# Substitutions in a nanobody designed against an Acidithiobacillus protein

The target is a polymerase beta nucleotidyltransferase domain-containing protein from Acidithiobacillus.

Target sequence: MHIHGQTLGKALRSQAKAQAQSMRNQIREQLVPAVAQYLPIESVWVFGSVARNEPSTNSDADVLLMLAAEIDEKTVFRSIRKALRDADLSFSCDVIAWTPKGYADRSSSQIAFFTEIMKERILLWESTNNRQNQYAG

Starting nanobody, numbered sequentially rather than by an antibody scheme: EVQLVESGGGLVQPGGSLRLSCVGSGRIVSKNGMGWYRQAPGQEPEFLARIMINGDTHYADSVKGRFTISRDLAKSTVYLQMDYLKPEDTAVYYCNAILLRSPREAWGQGTQVTVSS

The predicted pose of the binder on its target:
């Protein structure tokens, strides 16, 4: 009985991990290209339960966009909404976006929300090494 | 096959202007946001400008007001107009696209811009 409970617990954790990996793959393969058409992204990260491999059946994914330019919040919100519609994910995302100034300000203030995101976030996409892809051929 | 080819680089005096072109194969320019980056020797690549699929433009603060990104969809071409050039603008300039159906980036081979008296 006790062995059966541990076996069930491991199976449930394995299912949650597989779901988190599937959600991260969809974000990388579908959301990133969609966002890139509306916003100048530098990197895309996941945090929260998907980063911890702990999503429930109805979990939203928490996504952070690092932007390459200063962009007003209204334009950012409109662009994210369009990108989410275009990406057609099988789950909902909560997307936040930081401009370079927004990141710098939060990094200087070290508020708890910033610190928690930085601690748990997982990189899904980054533009900084794209010249190395050109040498692959 | 996705291909991007930059042209228009060269040697120019400080205060001068250049217009770079990036010709994209197929419908890459009309179907994707297009960007310009530069890299000087020993430095990290630097974002300059991007024109989004809807025509919105965004600029790095370092070039805002001096550089203008535009496109001609009929010619499958993206432009970077560079005015009031300074010696610190000396670099290899690259155009890029982030593909709609892939998280991969397409890059050109680059064009050299040298600003020197």
């Amino acid at each position: 009985m006790h062995i059966h409970g541990q076996t069930l617990g491991k199976a449930l954790r394995s299912q949650a991990k597989a779901q988190a990996q599937s959600m991260r793959n969809q974000i990388r393969e579908q959301l990133v290209p969609a966002v890139a058409q509306y916003l100048p992204i530098e990197s895309v990260w996941v945090f929260g339960s998907v980063a911890r491999n702990e999503p429930s059946t109805n979990s939203d994914a928490d996504v952070l966009l690092m932007l390459a330019a200063e962009i007003d919040e209204k334009t950012v919100f409109r662009s994210i909404r369009k990108a989410l519609r275009d990406a057609d994910l099988s789950f909902s995302c909560d997307v936040i976006a930081w401009t370079p100034k927004g990141y710098a300000d939060r990094s200087s203030s070290q508020i708890a929300f910033f610190t928690e995101i930085m601690k748990e976030r997982i990189l899904l996409w980054e533009s900084t090494n794209n010249r190395q892809n050109q040498y692959a051929g | 096959e996705v291909q991007l080819v930059e042209s228009g680089g060269g040697l120019v005096q400080p205060g001068g202007s250049l217009r770079l072109s990036c010709v994209g194969s197929g419908r890459i320019v009309s179907k994707n946001g297009m960007g310009w980056y530069r890299q000087a020797p020993g430095q990290e690549p630097e974002f300059l400008a991007r024109i989004m699929i809807n025509g919105d433009t965004h600029y790095a603060d370092s070039v805002k007001g001096r550089f203008t990104i535009s496109r001609d969809l009929a010619k499958s071409t993206v432009y970077l107009q560079m005015d009031y050039l300074k010696p610190e603008d000396t670099a290899v300039y690259y155009c890029n696209a982030i593909l709609l159906r892939s998280p991969r980036e397409a890059w050109g081979q680059g064009t050299q811009v040298t600003v020197s008296s």

All structures and outcomes here come from computational predictions of the binding interface, not from measurements.

## Y59E

The CDR2 substitution Y59E ranks far worse than the starting design. Binder Tyr59 only grazes target Ala69, yet with glutamate the nanobody cannot be placed reliably on the target. So slight a contact does not explain the loss; the ring may instead support the nanobody's own structure.

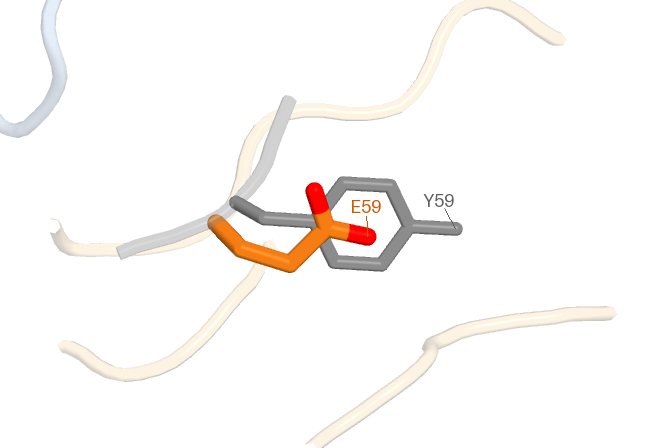
Y59E, with the old side chain gray and the new one orange; target residues, blue in other close-ups, are too distant to be drawn. Throughout, dashed lines are the polar contacts of just the one model drawn; some don't hold up in repeat predictions, and the text doesn't count them.

## N32L and P103E

Together, N32L in CDR1 and P103E in CDR3 are computed to be strongly unfavorable. Binder Asn32 brushes target Gln37, while binder Pro103 rests against target Arg28, Glu29 and Val32 and makes a backbone hydrogen bond to target Trp125. The mutant has no dependable binding geometry. A negative charge near target Glu29 may be costly, but neither substitution is tested alone.

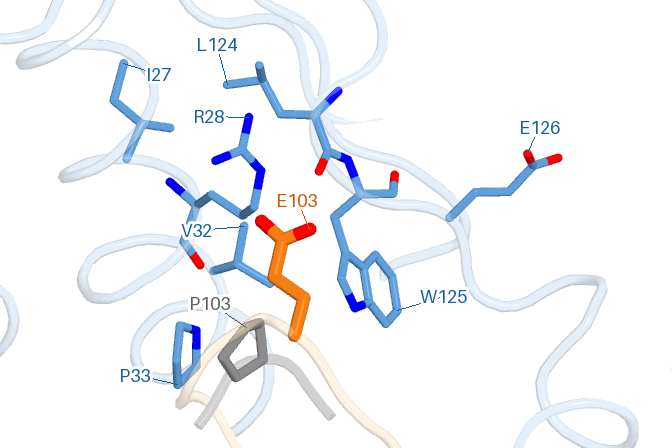
P103E laid onto the earlier design's pose, near target Arg28, Val32, Pro33 and Trp125.

## H58Y

H58Y, in CDR2, ranks better than the starting design and is carried forward. Histidine and tyrosine both lie against target Pro40 and Ile71, a nonpolar patch compatible with an aromatic ring. Since the partners are unchanged, the contacts do not explain the gain.

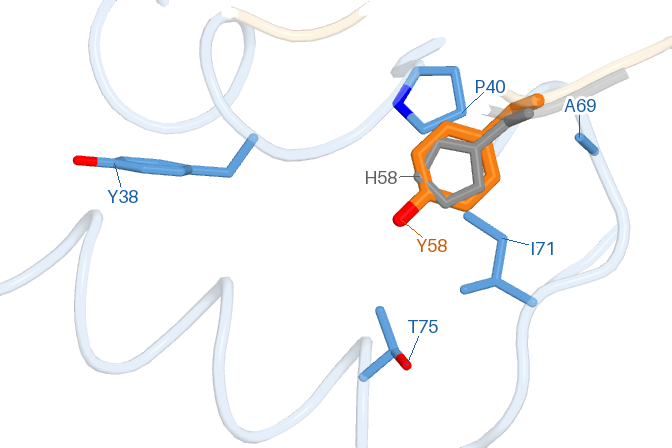
H58Y beside target Tyr38, Pro40, Ile71 and Thr75.

## E105Y

The CDR3 mutant E105Y ranks far worse than the best design so far. Binder Glu105 sits against target Trp125 and Ser127, whereas tyrosine leaves the complex without a trustworthy model. A rigid, bulky ring may fit poorly where a flexible, charged side chain meets this partly polar surface.

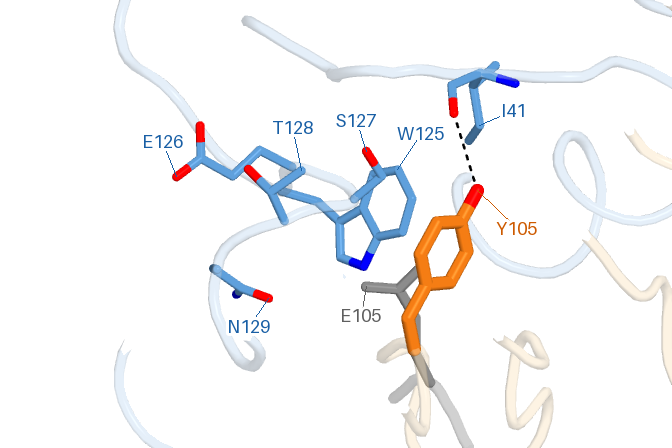
E105Y with target Trp125, Glu126, Ser127 and Thr128.

## S102N

Also in CDR3, S102N is computed to be highly unfavorable and is set aside. Binder Ser102 makes only glancing contact with target Pro33, and with asparagine the nanobody's placement becomes uncertain. Both side chains are small and polar, and the contacts offer no reason for so large an effect.

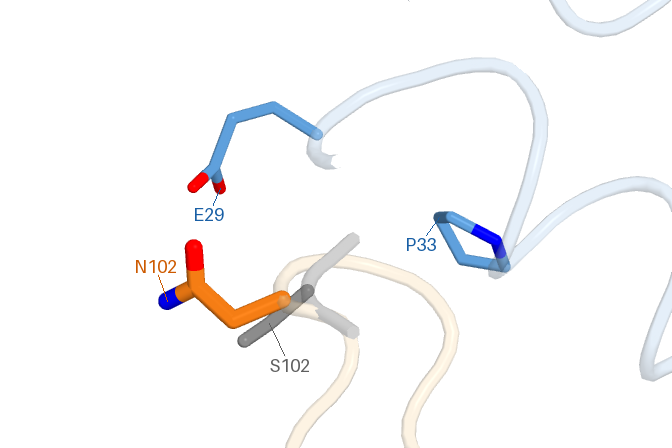
S102N near target Glu29 and Pro33.

## Y58S and L99V

Pairing Y58S in CDR2 with L99V in CDR3 gives a mutant that ranks much worse. Binder Tyr58 lies against target Pro40 and Ile71, and binder Leu99 skims target Pro33 and Gln37. No convincing complex emerges after the change. Serine removes a ring and valine adds a branch next to the loop's backbone, but their effects cannot be separated here.

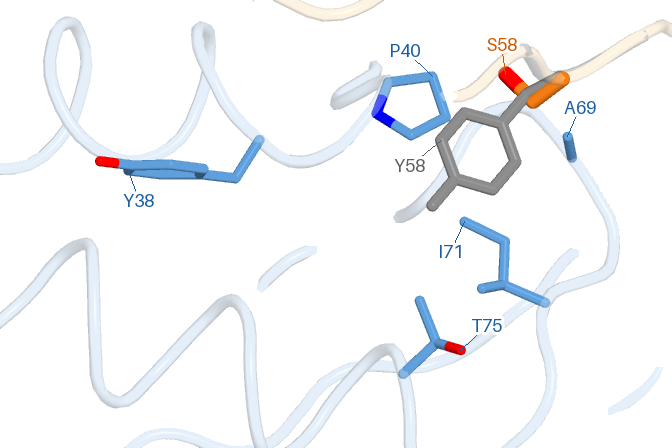
Y58S laid onto the earlier design's pose, with target Pro40, Ile71 and Thr75.

## L100A

L100A, in CDR3, is computed to be favorable and joins H58Y in the best design so far. Alanine keeps leucine's contact with target Gln37, and binder Glu105 gains a hydrogen bond to target Ser127. The long hydrophobic side chain seems unnecessary beside a polar glutamine, and trimming it may let the loop settle more comfortably.

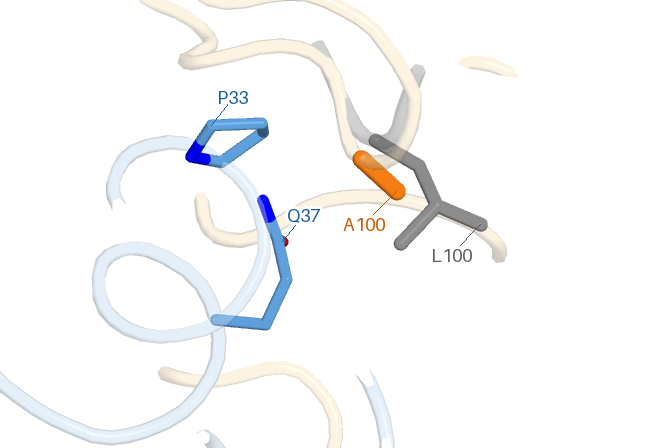
L100A beside target Pro33 and Gln37.

## G33S

With G33S in CDR1, the design ranks better, so the serine is kept. Binder Gly33 offers only a backbone hydrogen bond to target Gln37. Serine preserves that bond, rests against the same glutamine and adds a hydrogen bond to the backbone of target Ala36. The likely benefit is a small polar group that reaches the target's main chain without displacing an existing bond.

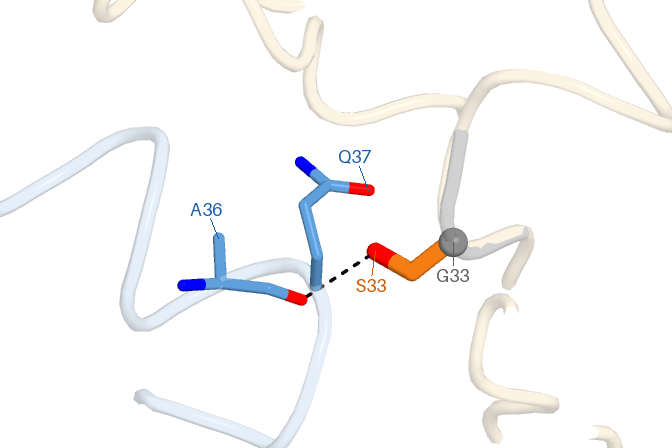
G33S with target Ala36 and Gln37.

## A100P

The CDR3 substitution A100P ranks worse, and alanine stays. Binder Ala100 contacts target Gln37, whereas proline merely grazes target Pro33. Nearby, binder Pro103 trades its contact with target Glu29 for contacts with target Pro33 and Trp125. Proline restricts the backbone, so it may reshape the loop in a way that these new contacts do not repay.

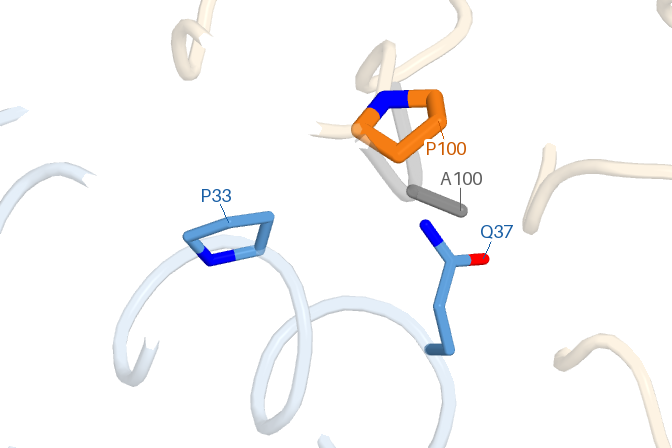
A100P near target Pro33 and Gln37.

## Y58A

Y58A, in CDR2, is computed to be roughly neutral, and tyrosine is retained. Alanine still reaches target Pro40 but gives up tyrosine's contact with target Ile71. That contact therefore looks dispensable, and the earlier advantage of tyrosine over histidine cannot simply be a matter of size.

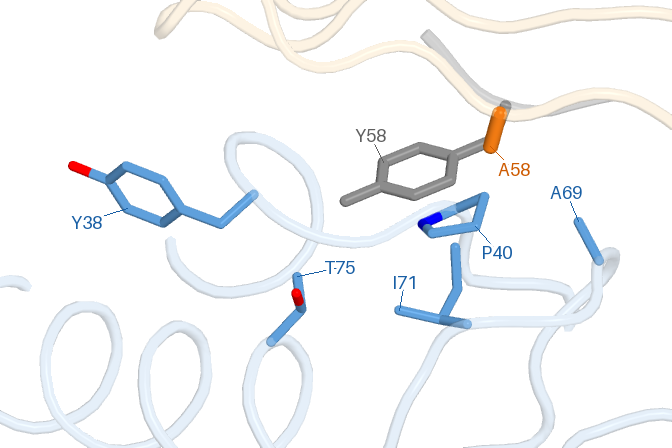
Y58A beside target Pro40, Ile71 and Thr75.

## S102N and P103A

The CDR3 double mutant carrying S102N and P103A ranks better and becomes the best design so far. Binder Ser102 lightly touches target Glu29 and Pro33, and asparagine brushes only the latter. At binder position 103, alanine loses proline's contacts with target Arg28 and Glu29, keeps target Val32, and gains packing against target Pro33 and Trp125. The backbone hydrogen bond to that tryptophan survives.

A methyl group plausibly suits this nonpolar patch, but P103A is not tested alone and cannot take the credit. S102N by itself ranks far worse in an earlier design, which suggests that its effect depends on the surrounding sequence.

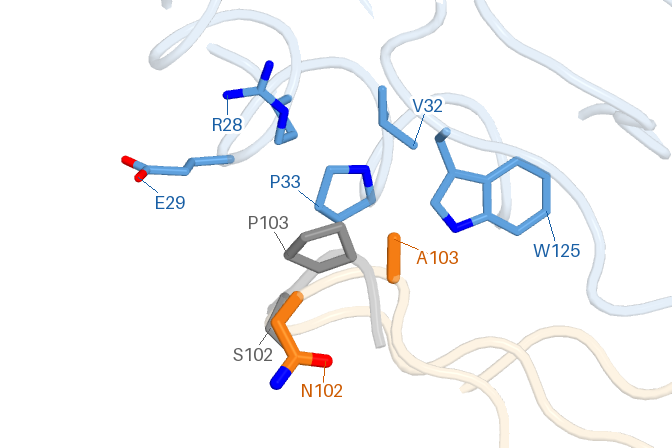
S102N and P103A with target Arg28, Glu29, Val32, Pro33 and Trp125.

## M52R

In CDR2, M52R is computed to be strongly unfavorable. Binder Met52 stretches along target Gln37, Tyr38, Leu39 and Pro40, while the arginine mutant finds no reliable docking arrangement. Both side chains are long and flexible, but arginine's bulky charged tip is probably hard to accommodate against this largely nonpolar segment.

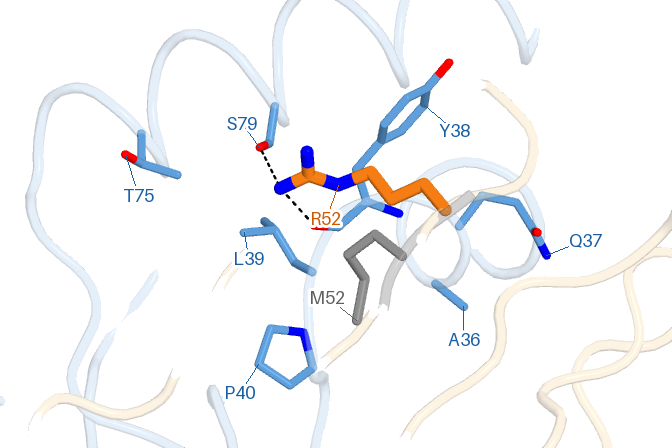
M52R among target Gln37, Tyr38, Leu39 and Pro40.

## I98V

The CDR3 mutant I98V ranks about level with the best design so far and is not adopted. Like isoleucine, valine contacts target Ala36 and makes a backbone hydrogen bond to target Gln37. It no longer reaches target Trp125, while the binder's framework Tyr94 gains contact with target Arg131. These changes may offset each other, or both may matter little.

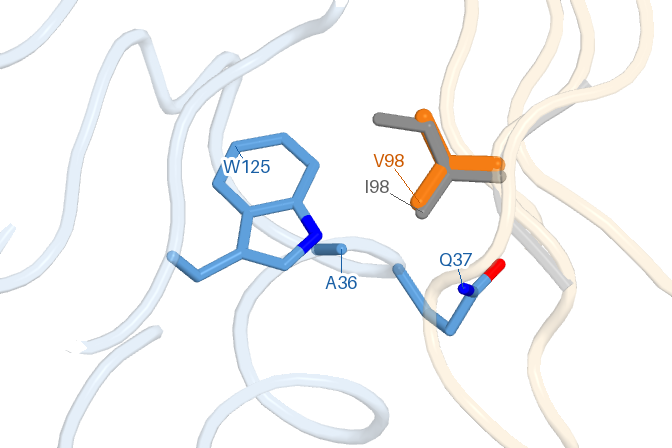
I98V with target Ala36, Gln37 and Trp125.

## I53K

I53K, in CDR2, leaves the ranking essentially unchanged, so isoleucine remains. Binder Ile53 lies against target Gln37 and Tyr38 and shares a backbone-to-backbone hydrogen bond with the glutamine. Lysine retains only a faint contact with target Gln37. The contacts do not explain why these losses cost so little.

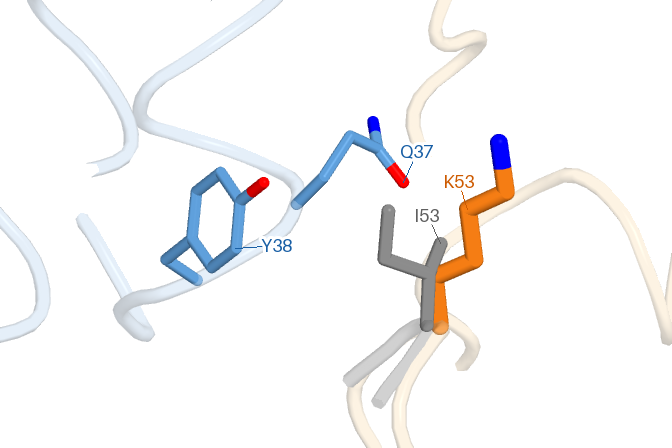
I53K beside target Gln37 and Tyr38.

## M52F

With M52F in CDR2, the design ranks far worse. Phenylalanine keeps methionine's contacts with target Gln37 through Pro40 and adds target Ala36. However, binder Arg50 loses contact with target Pro40, and binder Ile53 loses both its backbone bond to target Gln37 and its packing against target Tyr38.

The rigid ring may push its neighbors away from the target. Since I53K tolerates similar losses at position 53, a broader misfit of CDR2 is a likelier cause than that bond alone.

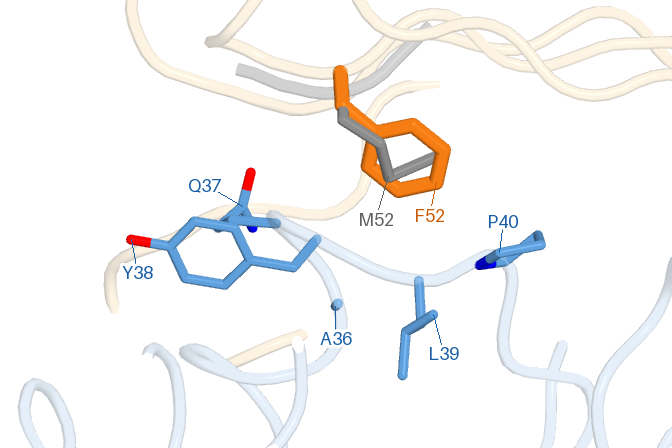
M52F among target Ala36, Gln37, Tyr38, Leu39 and Pro40.

## S33R

The CDR1 substitution S33R is computed to be highly unfavorable. Binder Ser33 hydrogen-bonds to the backbone of target Ala36 and, through its own backbone, to target Gln37. With arginine, no credible binding mode is predicted. Taken together, glycine, serine and arginine suggest a close approach with room for a hydroxyl but not for a long charged side chain.

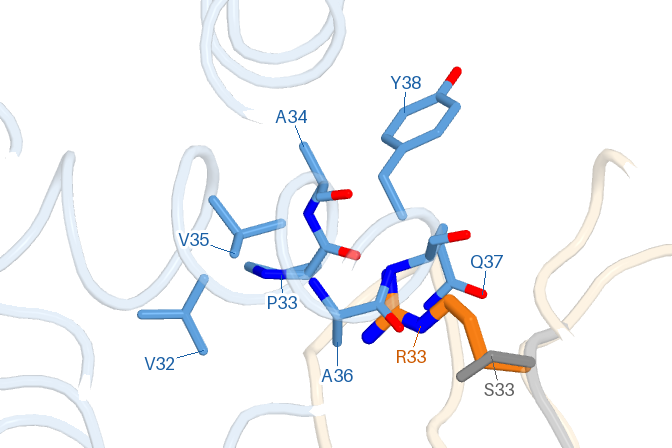
S33R laid onto the earlier design's pose, near target Pro33, Ala36, Gln37 and Tyr38.

## The design carrying G33S, H58Y, L100A, S102N and P103A

The best design overall combines these substitutions. It ranks far better than the starting nanobody, and its interface is predicted with confidence.

Final sequence: EVQLVESGGGLVQPGGSLRLSCVGSGRIVSKNSMGWYRQAPGQEPEFLARIMINGDTYYADSVKGRFTISRDLAKSTVYLQMDYLKPEDTAVYYCNAILARNAREAWGQGTQVTVSS

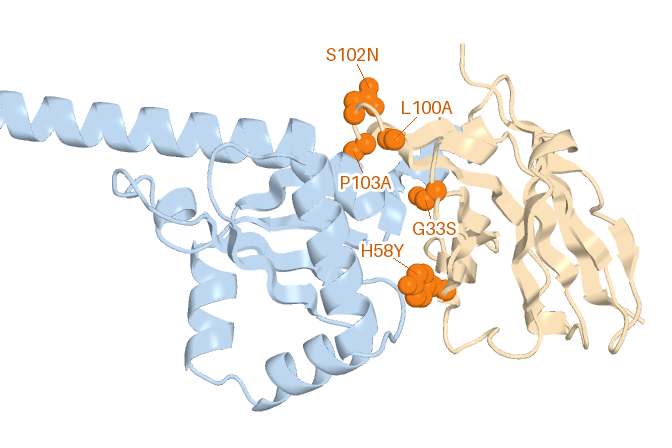
The whole final complex, with the target pale blue, the binder pale orange and the side chains that differ from the start as orange spheres.

## What this target wants from a binder

The predictions favor an interface centered on target Ala36 through Pro40. Binder positions 33, 53 and 98 all make backbone hydrogen bonds to target Gln37. The clearest side-chain preferences here are a small hydrogen-bonding serine at binder position 33 and a flexible, uncharged methionine at 52. Other binder positions are more forgiving: 53 accepts lysine, 98 accepts valine, and at 58 tyrosine ranks above histidine but about level with alanine.

In the binder's CDR3, the predictions favor compact alanines at 100, against target Gln37, and at 103, against target Val32, Pro33 and Trp125, the latter alanine in company with binder Asn102. Binder position 105 prefers glutamate to tyrosine, and in the final model that glutamate hydrogen-bonds to target Thr128.

The binder substitutions that the predictions advise against are arginine at 33 or 52, an aromatic ring at 52 or 105, proline at 100 and glutamate at 59. The pairs N32L with P103E and Y58S with L99V are also disfavored, as is S102N made on its own.